# Side-chain swaps at a nanobody interface

Our target is a DUF4398 domain-containing protein from Gammaproteobacteria.

Target sequence: MFNRGFLFSLIFLVSCQMSPPIQEMSDARQAILVAQESGAGNKSTPDIIAAESYLKMAERGLKAGYYSQARNNAIKAKEKALQSLLTLEKIGKEH

Starting nanobody, numbered sequentially along the chain: QVQLQESGGGLVQPGGSLRLSCAASGFSVFIYPVGWFRQAPGKEREFVAASRRVAGRTNYADSVKGRFTISTDNAKNTVYLQMNSLNSGDTAVYYCAATLRLLRDLTRLENYDYWGQGTQVTVSS

Every structure here is modeled, so take each effect on binding as a prediction rather than a measurement.

## CDR3 and the target's Gln23 to Val34 stretch

We begin with Leu102Tyr, in the binder's CDR3 loop, and it is predicted to be harmful. The leucine rests against the target's Ala31 and Val34, a small nonpolar patch on a helix. With tyrosine, the complex has no reliable pose, perhaps because a rigid ring with a polar tip fits that patch poorly. We keep the leucine.

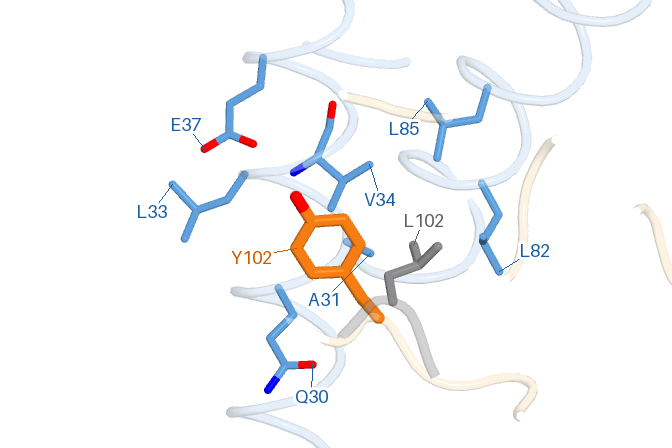
Leu102Tyr is overlaid on the earlier pose, with the old side chain gray, the new one orange, and target residues including Ala31 and Val34 blue. Dashes in these pictures mark polar contacts in a single prediction; the text counts only contacts that most of the models share.

In the same loop, Arg101Asn is also predicted to be harmful. The arginine only grazes the target's Gln23 and Asp27, yet the mutant cannot be placed with confidence. A long, positive side chain may offer an attraction to Asp27 that short, neutral asparagine cannot. The starting sequence remains the best design so far.

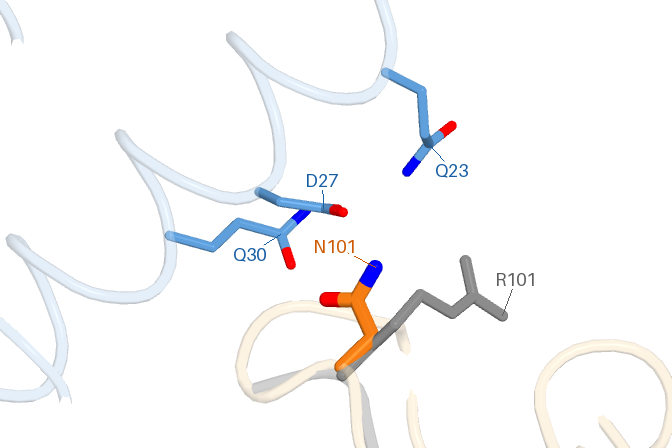
Arg101Asn is overlaid on the earlier pose beside target Gln23, Asp27 and Gln30.

## CDR1 and the target's Glu89

Now move to CDR1, where Ser28Arg is predicted to be helpful. Serine makes a hydrogen bond to the target's Glu89, and arginine replaces it with a salt bridge. Pairing opposite charges plausibly explains the gain, although the binder's Val54, in CDR2, also settles against the target's Val34. This mutant becomes the best design so far.

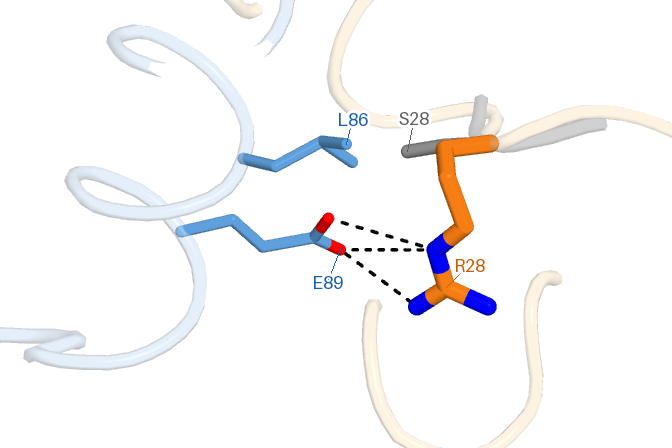
Ser28Arg is shown with target Leu86 and Glu89.

With Arg28 carried forward, we try Phe30Lys, and the swap is predicted to be very harmful. The CDR1 phenylalanine lies against the target's Leu88 and Glu89, while the lysine mutant has no dependable pose. You might expect another positive charge to suit the glutamate, but the ring's broad packing surface seems to matter more.

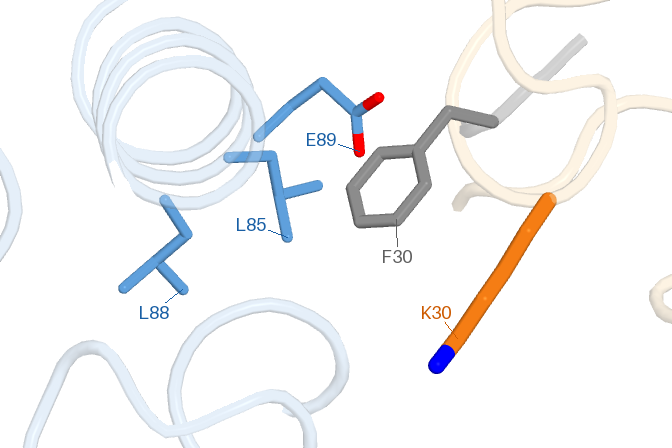
Phe30Lys is shown with target Leu85, Leu88 and Glu89.

What about Phe30Leu? This too is predicted to be very harmful. Leucine keeps the position hydrophobic, yet no convincing arrangement replaces the ring's contact with target Leu88 and Glu89. That suggests size and flatness count as well, and Phe30 stays.

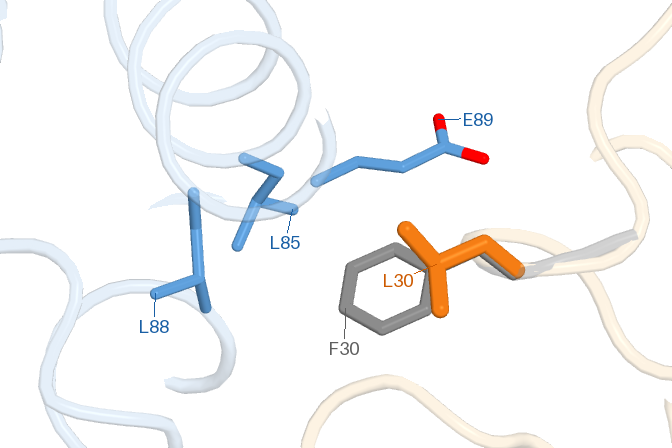
Phe30Leu is overlaid on the earlier pose near target Leu85, Leu88 and Glu89.

## The three loops around the target's Val34 and Glu89

Our next mutant combines Phe30Arg in CDR1, Arg52Asn in CDR2 and Leu102Thr in CDR3, and is predicted to be strongly harmful. Beforehand, Phe30 meets target Leu88 and Glu89, Arg52 leans on target Val34, and Leu102 covers target Ala31 and Val34. Afterward, the binder's placement is uncertain. Lost nonpolar surface is a likely cause, but we cannot single out a swap, and we keep none.

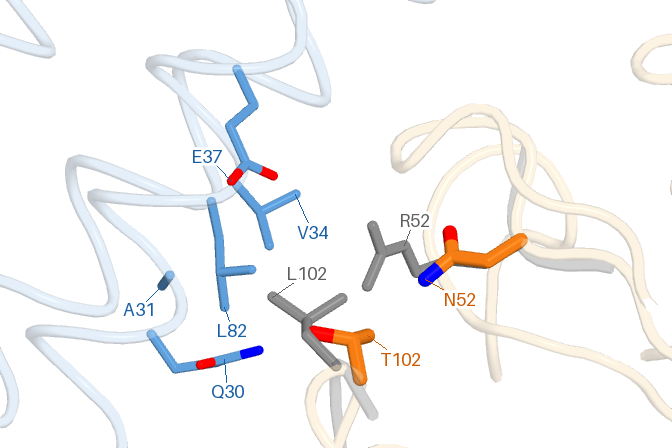
Leu102Thr and Arg52Asn are overlaid on the earlier pose near target Ala31, Val34 and Glu37.

Take Phe30Tyr, Val54Ala and Leu102Ser together, and the result is again predicted to be very harmful. Val54 has been resting on target Val34 and Leu85, and Leu102 on target Ala31 and Val34. Shrinking both probably leaves that hydrophobic surface poorly covered, while tyrosine adds a hydroxyl to the ring beside target Leu88 and Glu89. No trustworthy pose emerges, the effects cannot be separated, and we drop all three.

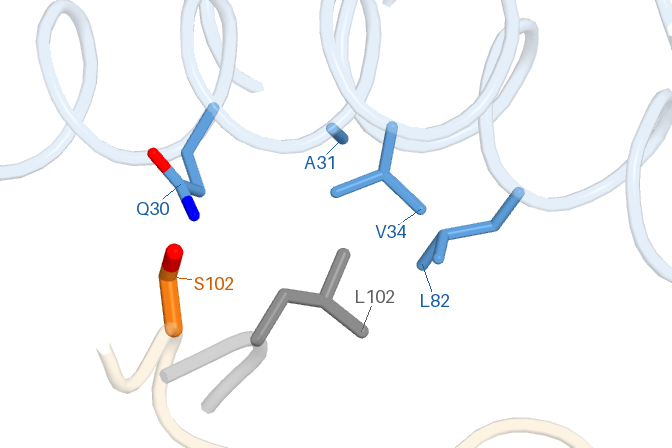
Leu102Ser is overlaid on the earlier pose with target Gln30, Ala31, Val34 and Leu82.

Back in CDR1, Arg28Lys is predicted to be very harmful. Arginine forms the salt bridge to target Glu89, and lysine, despite having the same charge, leaves the docking unresolved. Arginine's longer reach and its flat, hydrogen-bonding guanidinium group may be what this site needs. We keep Arg28.

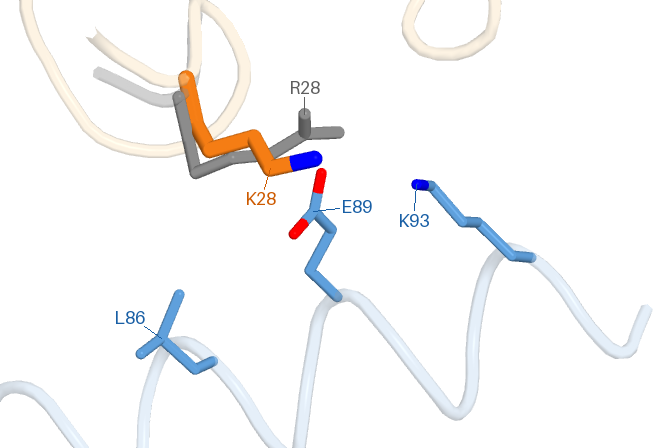
Arg28Lys is shown with target Leu86, Glu89 and Lys93.

Now consider Phe30Ile and Ile31Leu in CDR1, with Ala55Leu in CDR2. The combination is predicted to be severely harmful. In the best design so far, Phe30 touches target Leu88 and Glu89, Ile31 sits on target Leu85 and Leu86, and Ala55 meets target Glu37 and Ser38. All three positions stay hydrophobic, so the lack of a credible pose points toward shape, without telling us where. The mutant is set aside.

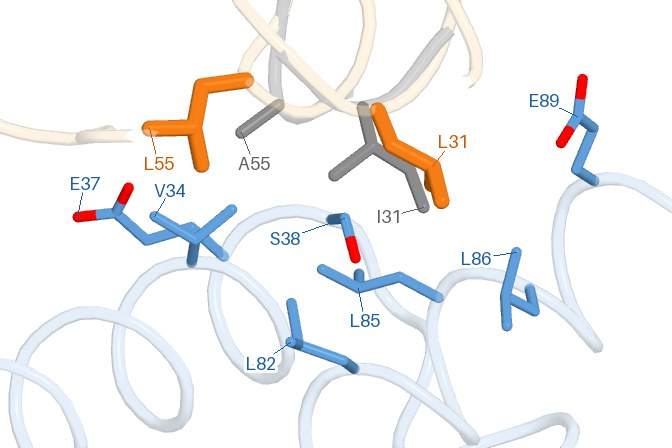
Ile31Leu and Ala55Leu are overlaid on the earlier pose near target Glu37, Ser38, Leu85 and Leu86.

Next comes Arg28His, a swap predicted to be very harmful. Histidine is shorter than arginine and mostly uncharged at neutral pH, so it probably cannot reproduce the salt bridge to target Glu89. Its own contacts are too uncertain to read, and arginine stays.

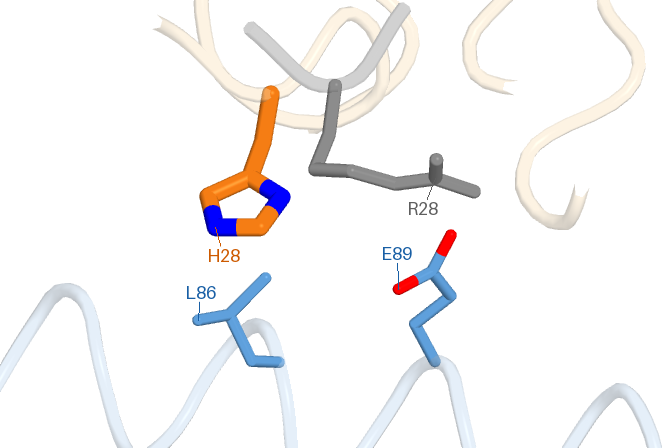
Arg28His is shown with target Leu86 and Glu89.

And Arg28Gln? It is predicted to be harmful, though less so than lysine or histidine. The bridge to target Glu89 disappears, and glutamine finds no lasting partner. In CDR2, Val54 also loses its packing against target Val34, as does Ala55 against target Glu37. Since neutral glutamine fares better than positive lysine, charge alone cannot explain this position. Arginine's geometry probably contributes, and we retain it.

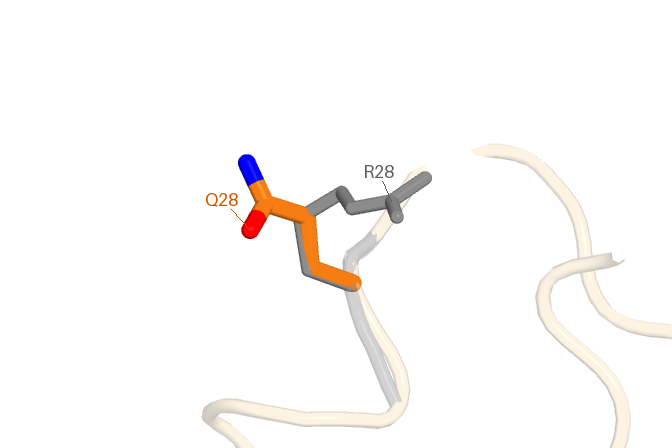
Arg28Gln is shown with the old binder overlaid on the new pose and no target residue near enough to draw.

## CDR1 and the target's Leu82

Farther along CDR1, Tyr32Phe is predicted to be helpful. Tyrosine only brushes the target's Leu82, whereas phenylalanine packs against it. Removing the hydroxyl presumably lets the ring sit more comfortably beside a nonpolar side chain. The binder's Leu100, in CDR3, also gains a backbone hydrogen bond to target Lys78. With Arg28 and Phe32, this is now the best design so far.

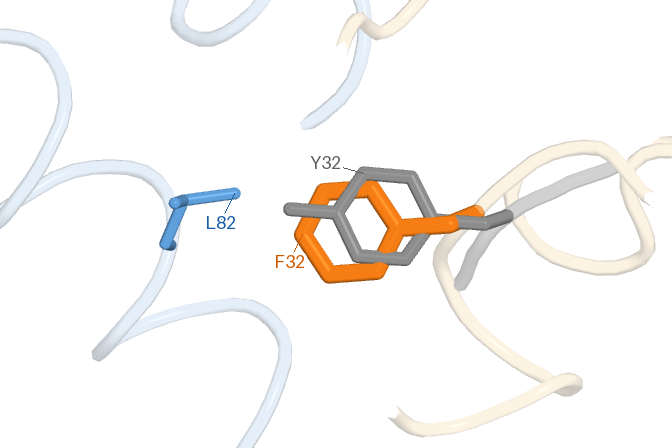
Tyr32Phe is shown with target Leu82.

## CDR2 and the target's Val34 to Ser38 stretch

To that design we add Arg52Gln and Ala55Leu in CDR2, plus Thr99Asn in CDR3. Together they are predicted to be helpful. Leu55 keeps alanine's contacts with target Glu37 and Ser38 and extends to target Val34, which Gln52 touches more lightly than arginine does. Binder position 99 has no stable contact before or after. Elsewhere, the binder's Leu102 picks up target Gln30, while its Leu100 loses the hydrogen bond to target Lys78.

The larger Leu55 may take over packing from position 52, but no mutant isolates that effect. Notice that Ala55Leu also belongs to an earlier, severely harmful combination, so a group's outcome need not apply to each member. We carry all three swaps forward.

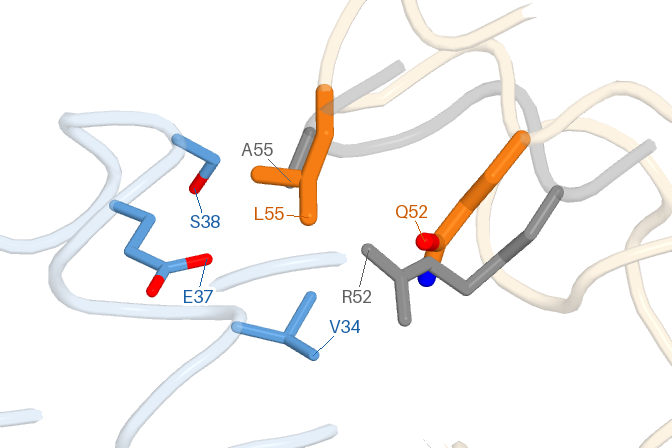
Ala55Leu and Arg52Gln are shown with target Val34, Glu37 and Ser38.

Next door, Val54His is predicted to be very harmful. At this stage, the valine makes only glancing contact with target Val34, Ser38, Leu85 and Leu88. Light contact need not mean spare room: a bulkier, more polar ring may crowd this largely hydrophobic spot. There is no settled pose to confirm that, and we stay with valine.

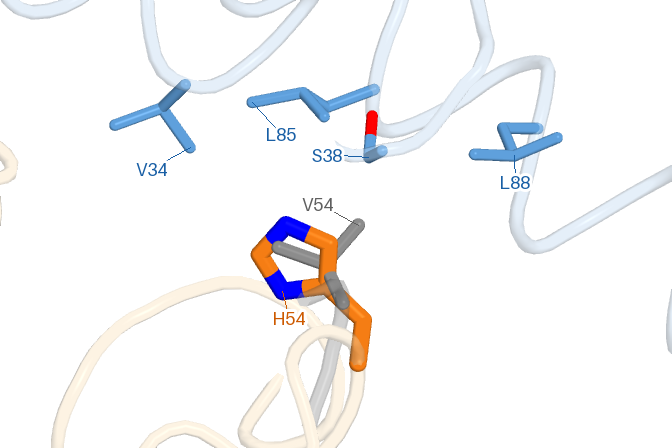
Val54His is shown with target Val34, Ser38, Leu85 and Leu88.

## CDR1 packing and the far end of CDR3

Now try Ile31Leu on its own. It is predicted to be strongly harmful. Isoleucine nestles against target Leu85 and Leu86, whereas the leucine mutant cannot be positioned reliably. These side chains have the same atoms and branch at different points, so the fit appears to depend on exact shape. Ile31 stays.

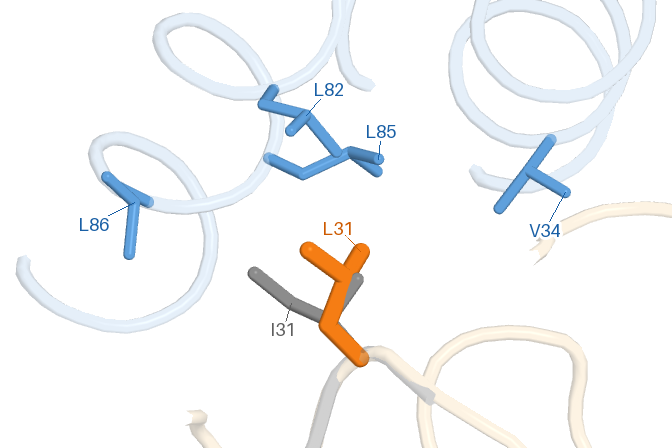
Ile31Leu is overlaid on the earlier pose with target Val34, Leu82, Leu85 and Leu86.

Over in CDR3, Asn111Lys is predicted to be very harmful. The asparagine has no persistent contact with the target, yet the swap leaves the binding arrangement in doubt. The contacts do not explain this result, though a change in loop shape is possible. We keep asparagine.

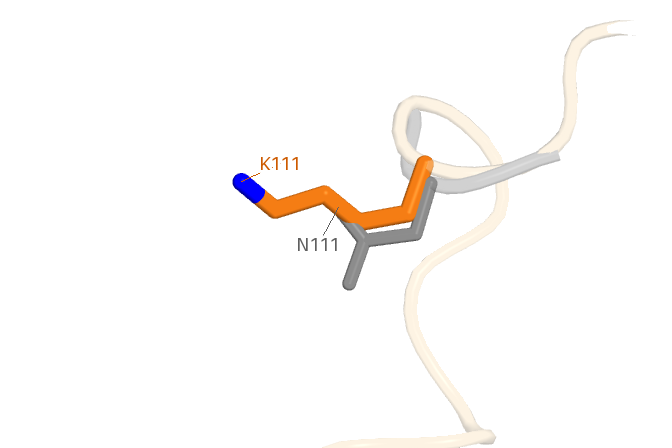
Asn111Lys is overlaid on the earlier pose, with no target residue near enough to draw.

## The interface as a whole

The best design overall carries Ser28Arg, Tyr32Phe, Arg52Gln, Ala55Leu and Thr99Asn. Together these swaps are predicted to be very helpful relative to the start, and the interface is modeled with confidence.

Final sequence: QVQLQESGGGLVQPGGSLRLSCAASGFRVFIFPVGWFRQAPGKEREFVAASQRVLGRTNYADSVKGRFTISTDNAKNTVYLQMNSLNSGDTAVYYCAANLRLLRDLTRLENYDYWGQGTQVTVSS

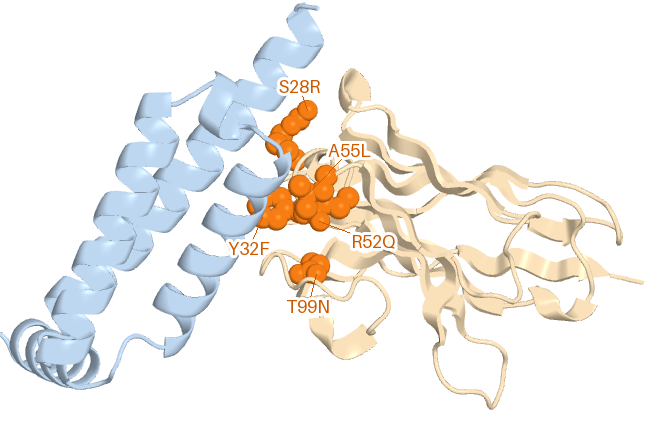
The whole final complex shows the target in pale blue and the binder in pale orange, with side chains that differ from the start as orange spheres.

So what does this target want? The predictions favor closely fitted hydrophobic side chains on its helices, with arginines meeting nearby glutamates. In CDR1, that means Arg28 paired with target Glu89, despite the like charge of target Lys93 close by. It also means Phe30 against target Glu89, beta-branched Ile31 on target Leu85 and Leu86, and a ring without a hydroxyl, Phe32, on target Leu82.

In CDR2, they favor compact Val54, and Leu55 across target Val34, Glu37 and Ser38, at least in company with the binder's Gln52 and Asn99. In CDR3, aliphatic Leu102 covers target Gln30, Ala31 and Val34, while Arg104 forms a salt bridge to target Glu37, though no mutant tests its contribution.

The predictions argue against lysine, histidine or glutamine at binder position 28, lysine or leucine at 30, leucine at 31, histidine at 54 and tyrosine at 102. They also favor keeping the binder's Arg101 and Asn111, however little those residues seem to touch the target.